The target is a CH-like domain-containing protein from Drosophila.

Target sequence: MPKATKKTSLTSLEQYELNQWLQEHNINPTTIRRTFTDVMPLARLLSRYYPELIDVNYYPPRNSVQSKLANWKLFKERVLNKVGVRLTRDEMGRVARCVPGSVDLLLFSVMIARCQNANSD

Starting nanobody, numbered sequentially along the chain: QVQLVESGGGLVQPGGSLRLSCVASGFTSSLYFLNWFRQAPGKEREFVAGVLVYRGRTYYADSVKGRFTVSRDDAKNTVYLQMNSLKPEDTGVYYCKRVSVSTERSLWGQGTQVTVSS

Co-folded model of the target and the binder:
Amino acid sequence: MPKATKKTSLTSLEQYELNQWLQEHNINPTTIRRTFTDVMPLARLLSRYYPELIDVNYYPPRNSVQSKLANWKLFKERVLNKVGVRLTRDEMGRVARCVPGSVDLLLFSVMIARCQNANSD
Amino acid sequence: QVQLVESGGGLVQPGGSLRLSCVASGFTSSLYFLNWFRQAPGKEREFVAGVLVYRGRTYYADSVKGRFTVSRDDAKNTVYLQMNSLKPEDTGVYYCKRVSVSTERSLWGQGTQVTVSS
């Protein structure tokens, strides 16, 4: 069975759609790479839709990549897996290290999963 | 402005097949789902299958997996629902629905009747 090819960047259309979605949620697209290396901003965003799964106080901002990664692992287990967002170990690492494009790819996956969940019910 | 028109419904025997079409007019370049829902008499609309149009990723309700297939013809702005091995439980009005991913605003078609009866 062929493995899914890992996507490394968004197309222009995808980036435009993500930026629109972020603006709909009062998030400035130019700030996401630094702020979303921590879980808390995403947990706060998603808590609007999944309050039964998310206590944002479990995910305080951290100063080190290792501490950020611990939060991402917990958030994946408690939340992302249940709402249909796949986040691999390598992807978590890139987000925690603020690798260019990594947060954009994650948030795009969140946007798609949220829309799918809301409109498949 | 965007419009959705379903067609292809009809009366079919159990085990038979139908192919529904959903034609979108007022083409846009936005990222959207085009989903099929159905509604049996006295029941709420339920999700059947869908596709993320720009990317072609498809999604199915468990009750139709292996029997129904979504496909698309981008040149005609059309999404198809191929329904095989139809059962009486598949009877209902089938609607297509367009959902803009970034805003979650949606538009429904008017529906096409599918009746599976022996």
């Amino acid at each position: 069975m062929p493995k899914a090819t890992k996507k490394t960047s968004l197309t222009s259309l995808e980036q435009y759609e993500l930026n629109q979605w972020l603006q709909e949620h009062n998030i400035n697209p130019t700030t996401i790479r630094r702020t979303f290396t921590d879980v808390m901003p995403l947990a706060r965003l998603l808590s609007r839709y999944y309050p039964e799964l998310i206590d944002v106080n479990y995910y305080p901002p951290r100063n080190s990549v290792q501490s950020k990664l611990a939060n991402w692992k917990l958030f994946k287990e408690r939340v992302l897996n249940k709402v249909g967002v796949r986040l691999t170990r390598d992807e978590m690492g890139r987000v925690a290290r603020c690798v260019p494009g990594s947060v954009d790819l994650l948030l795009f996956s969140v946007m798609i999963a949220r829309c799918q969940n809301a409109n498949s019910d | 402005q965007v419009q959705l028109v379903e067609s292809g419904g009809g009366l079919v025997q159990p085990g038979g097949s139908l192919r529904l079409s959903c034609v979108a007019s007022g083409f846009t370049s936005s990222l959207y789902f085009l989903n099929w829902f159905r509604q049996a008499p006295g029941k709420e609309r339920e999700f059947v299958a869908g596709v993320l149009v720009y990317r072609g990723r498809t999604y199915y309700a468990d009750s139709v997996k292996g029997r129904f297939t979504v496909s698309r013809d981008d040149a005609k702005n059309t999404v198809y629902l191929q329904m095989n091995s139809l059962k009486p439980e598949d009877t209902g009005v089938y609607y297509c629905k367009r959902v803009s991913v970034s805003t979650e605003r949606s538009l429904w078609g008017q529906g096409t009747q599918v009746t599976v009866s022996s």

All structures and effects described here come from computational prediction, and real binding may differ.

The first round makes the substitution T103E in the nanobody's CDR3, which is expected to hurt considerably. T103 only grazes the target's E24, and the variant cannot be placed on the target with confidence. A glutamate beside another glutamate may be repelled, although without a reliable structure that remains a guess. The starting design stays the incumbent.

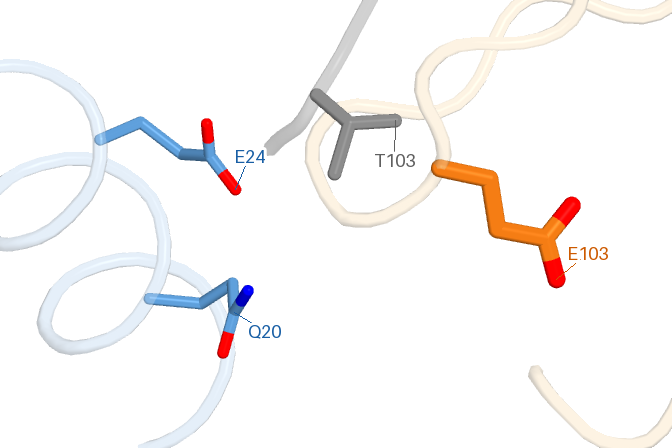
T103E is laid onto the earlier design's pose near Q20 and E24, with the old side chain gray, the new one orange and target residues blue. Only one of the repeated predictions is pictured each time, with dashes for its possible hydrogen bonds; only those that persist from model to model count as bonds in the text.

Round two pairs N35V in CDR1 with S102G in CDR3, and together they are expected to hurt badly. N35 hydrogen-bonds to the backbone of the target's N119, while S102 hydrogen-bonds to its E17 and nestles against Q20 and W21. Neither new side chain can form such bonds, and no dependable binding mode emerges. Either change could be responsible.

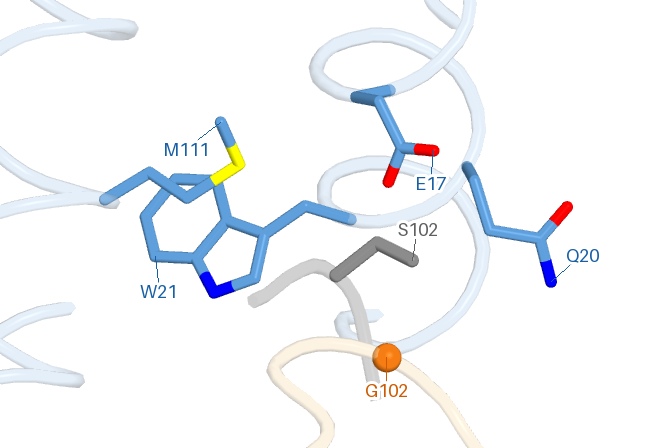
S102G is overlaid on the earlier pose, with the target's E17, Q20, W21 and M111.

S102L, tried alone in round three, is also expected to hurt a great deal. The variant's placement is again uncertain. Leucine adds bulk and lacks the hydroxyl that reaches the target's E17. Glycine lacks it too, so a need for a small hydrogen-bonding residue would fit both results.

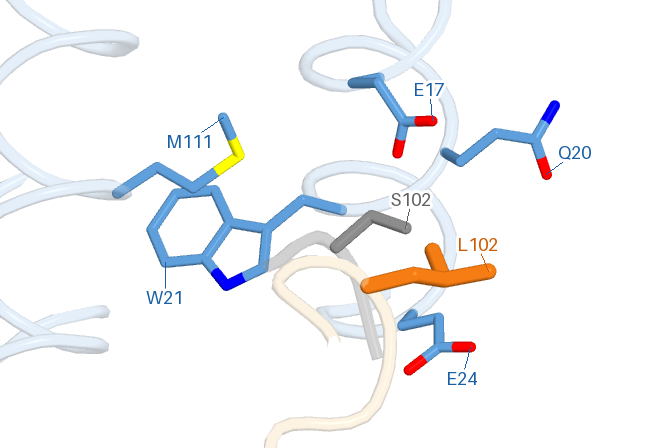
S102L is shown among the target's E17, Q20, W21, E24 and M111.

Round four tests S29G in CDR1, and the expectation is that it hurts severely. S29 merely brushes the target's L13, yet with glycine there the prediction settles on no trustworthy complex. So faint a contact does not explain the loss; the serine may help shape the loop.

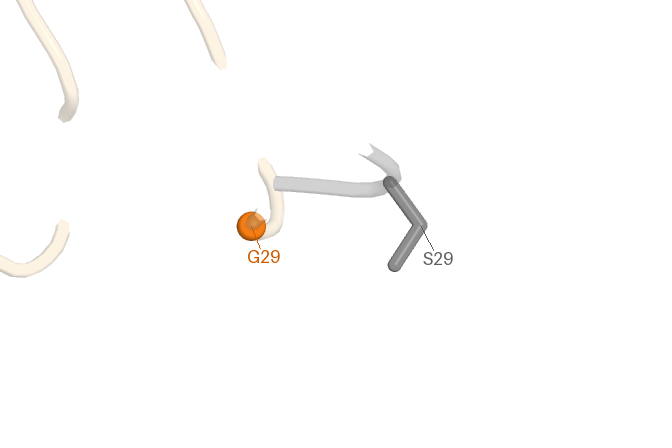
S29G is superimposed on the earlier pose, with no target residue near enough to draw.

In round five, Y54F in CDR2 and V101I in CDR3 are jointly expected to hurt substantially. Y54 lies against the target's L13 and E14, whereas phenylalanine, without the hydroxyl, keeps only L13. I101 meets the target's M111, I112 and C115 just as valine does. Elsewhere, the nanobody's L31 gains contact with L13 and E14, and its R55 with K7, but its N35 loses the hydrogen bond to N119. This suggests a small shift of the whole binder, which cannot be pinned on either substitution.

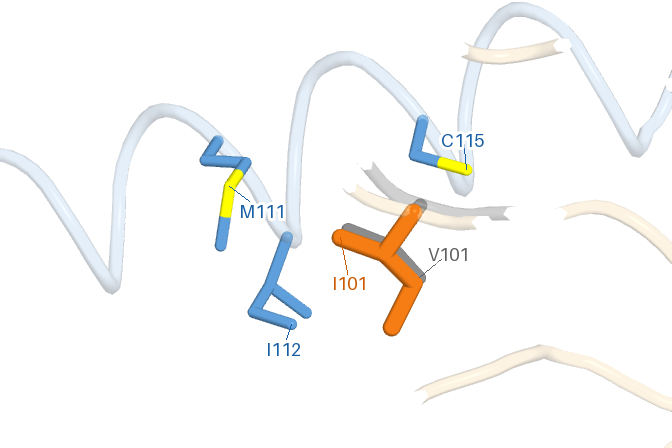
V101I faces the target's M111, I112 and C115.

Round six brings R55P in CDR2, which is expected to make little difference. Arginine forms a salt bridge with the target's E14, and proline makes no lasting contact at all. The bridge therefore seems dispensable, perhaps because water competes for these charges and the target's K7 adds a positive charge nearby. The incumbent keeps its arginine.

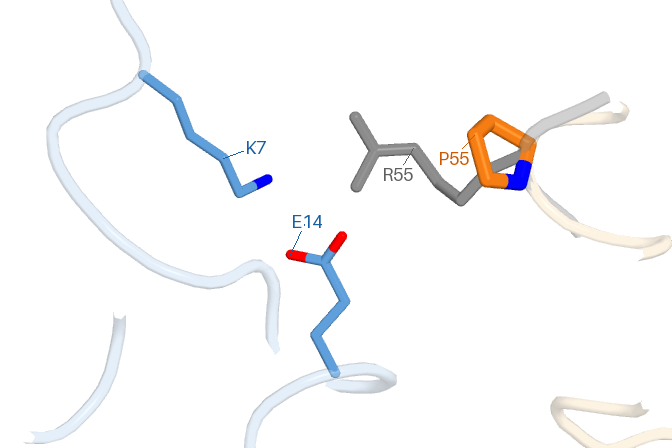
R55P appears with the target's K7 and E14.

S100D and R105T, both in CDR3, make up round seven and are expected to hurt heavily. Position 100 only skims the target's C115 before and after, and position 105 stays out of steady contact. The nanobody's F33 gains the target's I112, while its S102 loses W21. These shifts explain little, though the pair does make the loop more negative near the target's acidic E17 and E24.

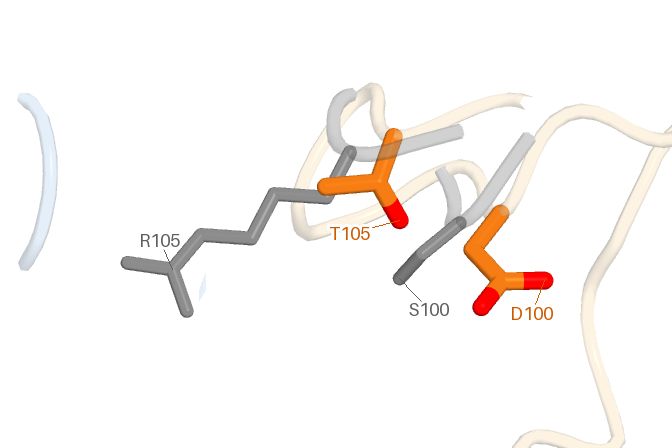
S100D and R105T are shown without target residues, none being close enough to draw.

Round eight introduces Y59H in CDR2, and this is expected to help. Histidine rests against the target's Q116 as tyrosine does, and the nanobody's F33 now also reaches I112. The smaller polar ring may suit the glutamine while letting the neighboring hydrophobic surfaces settle together. F33 makes the same gain in round seven, however, so that contact alone is no guarantee. The H59 design becomes the incumbent.

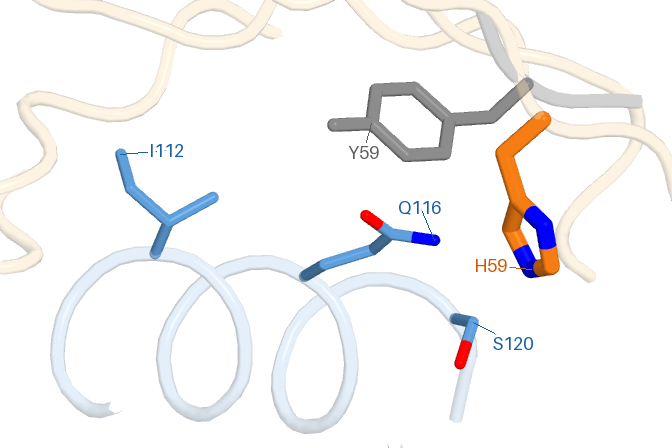
Y59H is drawn with the target's I112, Q116 and S120.

With V99I in CDR3, round nine is expected to hurt markedly. V99 sits against the target's C115 and N119, and the isoleucine variant has no convincing placement. The side chain is only one carbon larger and just as hydrophobic, which suggests there is little spare room.

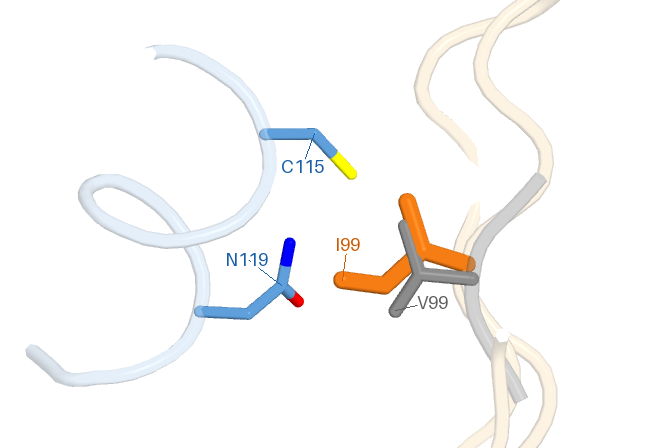
V99I is laid onto the earlier pose beside the target's C115 and N119.

Round ten tries V101P, another CDR3 substitution, and it is expected to hurt greatly. Valine covers the hydrophobic patch formed by the target's M111, I112 and C115; with proline, the complex is no longer predicted reliably. Proline restricts the backbone and removes its amide hydrogen, so it may distort the loop that presents both this residue and S102.

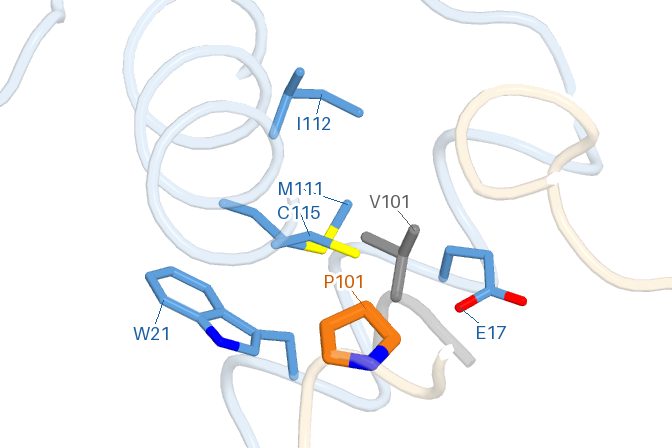
V101P is shown with the target's E17, W21, M111, I112 and C115.

F33I in CDR1 follows in round eleven, where it is expected to hurt considerably. Phenylalanine spans the target's I112, C115 and Q116, but isoleucine no longer reaches I112. The nanobody's L31 loses its backbone hydrogen bond to E17. Its Y54 also shifts, giving up L13 and a hydrogen bond to T11 for F108 and a hydrogen bond to E14. The broad ring probably helps seat the neighboring loops on the target.

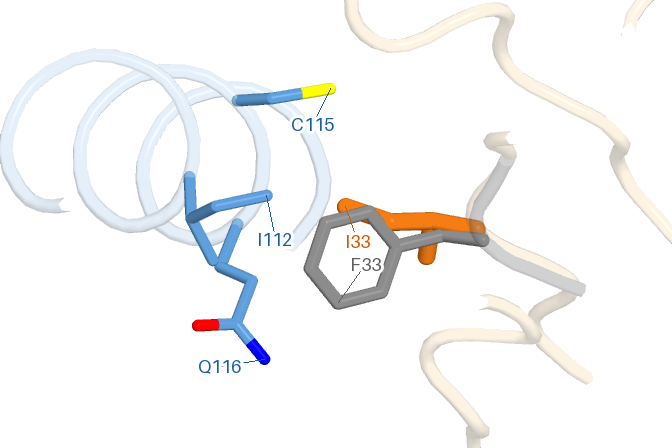
F33I lies next to the target's I112, C115 and Q116.

Round twelve makes T103S in CDR3, and even this conservative change is expected to hurt badly. Threonine has only a glancing contact with the target's E24, yet the serine variant yields no dependable complex. Serine is uncharged, so repulsion cannot account for both results at this position. Glutamate and serine both lack threonine's branch next to the backbone, which may steady the loop.

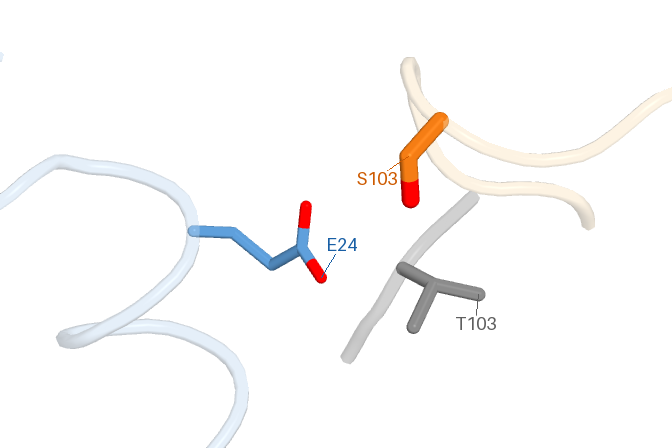
T103S is overlaid on the earlier pose near the target's E24.

Round thirteen combines L31I in CDR1 with G56D in CDR2, a pair expected to help. Like leucine, I31 touches the target's E17 and F108 and keeps the backbone hydrogen bond to E17, but it extends to L13 and E14 as well. Position 56 makes no steady contact in either form. Nearby, the nanobody's Y54 gains a hydrogen bond to E14 and its R57 meets I112. Isoleucine may fit the surface better, or aspartate may reshape CDR2; their effects cannot be separated. Both join the incumbent.

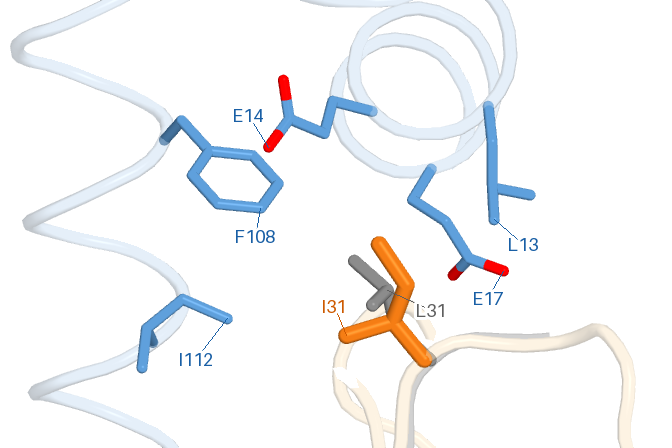
L31I is surrounded by the target's L13, E14, E17, F108 and I112.

In round fourteen, V99Q in CDR3 is expected to hurt by a wide margin. Glutamine retains valine's contacts with the target's C115 and N119, but the nanobody's N35 loses its hydrogen bond to the N119 backbone. Since isoleucine also fares poorly here, size is a likelier explanation than polarity: a longer side chain may push the partners apart.

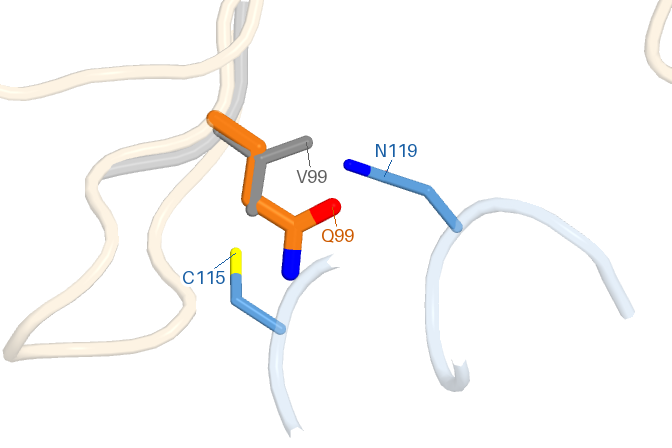
V99Q is shown against the target's C115 and N119.

Round fifteen places S30G in CDR1, and it is expected to help. Serine just brushes the target's E17, while glycine lightly touches both L13 and E17. The nanobody's I31 loses its backbone hydrogen bond to E17, so the contacts offer no clear reason for the gain. Glycine may let the loop relax here, although the same change is unfavorable at position 29. G30 is carried into the incumbent.

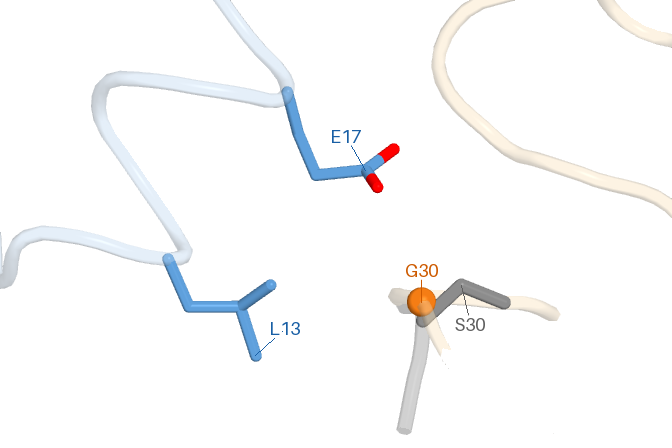
S30G sits near the target's L13 and E17.

V101I and E104G, both in CDR3, come together in round sixteen and are expected to hurt severely. I101 keeps the target's M111, I112 and C115 and adds E17 and F108, and the nanobody's I31 regains its backbone hydrogen bond. Glycine, however, abandons the salt bridge between E104 and the target's R114. That loss is a plausible cause, but V101I also appears in round five and is never tested alone. Evidently, added contacts need not mean a better design.

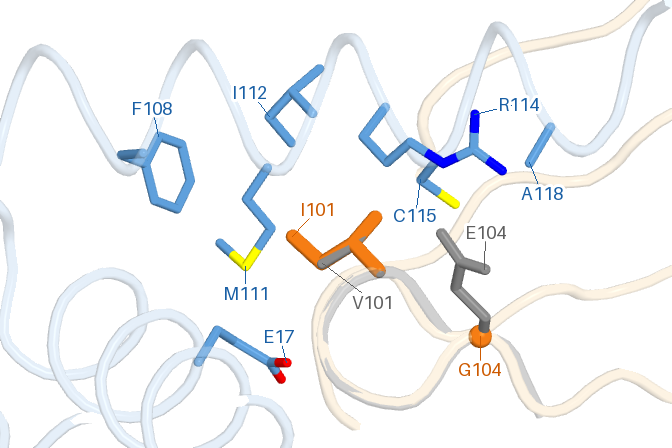
V101I and E104G are drawn with the target's E17, F108, M111, I112, R114, C115 and A118.

The best design overall carries S30G, L31I, G56D and Y59H. It has a confidently predicted interface and is expected to bind far better than the starting nanobody.

Final sequence: QVQLVESGGGLVQPGGSLRLSCVASGFTSGIYFLNWFRQAPGKEREFVAGVLVYRDRTHYADSVKGRFTVSRDDAKNTVYLQMNSLKPEDTGVYYCKRVSVSTERSLWGQGTQVTVSS

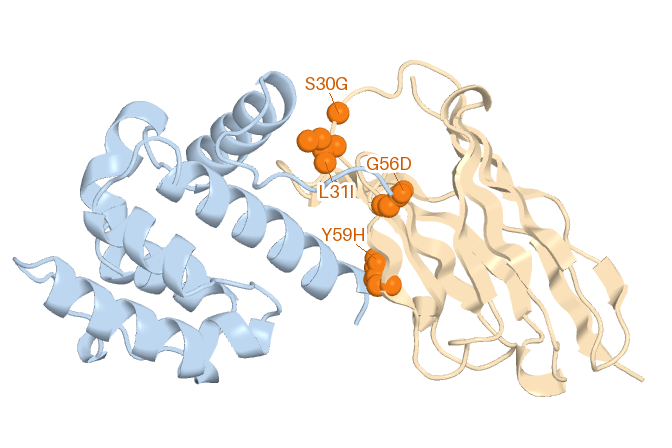
The whole final complex shows the target in pale blue and the nanobody in pale orange, with side chains that differ from the start as orange spheres.

For this target, the predictions favor close-fitting hydrophobic residues over its M111, I112 and C115: an aromatic ring at binder position 33 and compact valines at 99 and 101. Around them, they favor keeping the binder's polar partners, with N35 and K97 bonding to the target's N119, S102 to E17 and Q20, Y54 to T11 and E14, and probably E104 to R114. The room for improvement appears in CDR1 and CDR2, with glycine at 30, histidine at 59 against the target's Q116, and I31 over L13 and F108 in company with D56. The salt bridge from the binder's R55 seems optional.

The predictions disfavor larger side chains at binder positions 99 and 102, proline at 101, and replacing S29 or T103 merely because they make little contact. Every variant that alters CDR3 is expected to hurt, so that loop is best left as it is.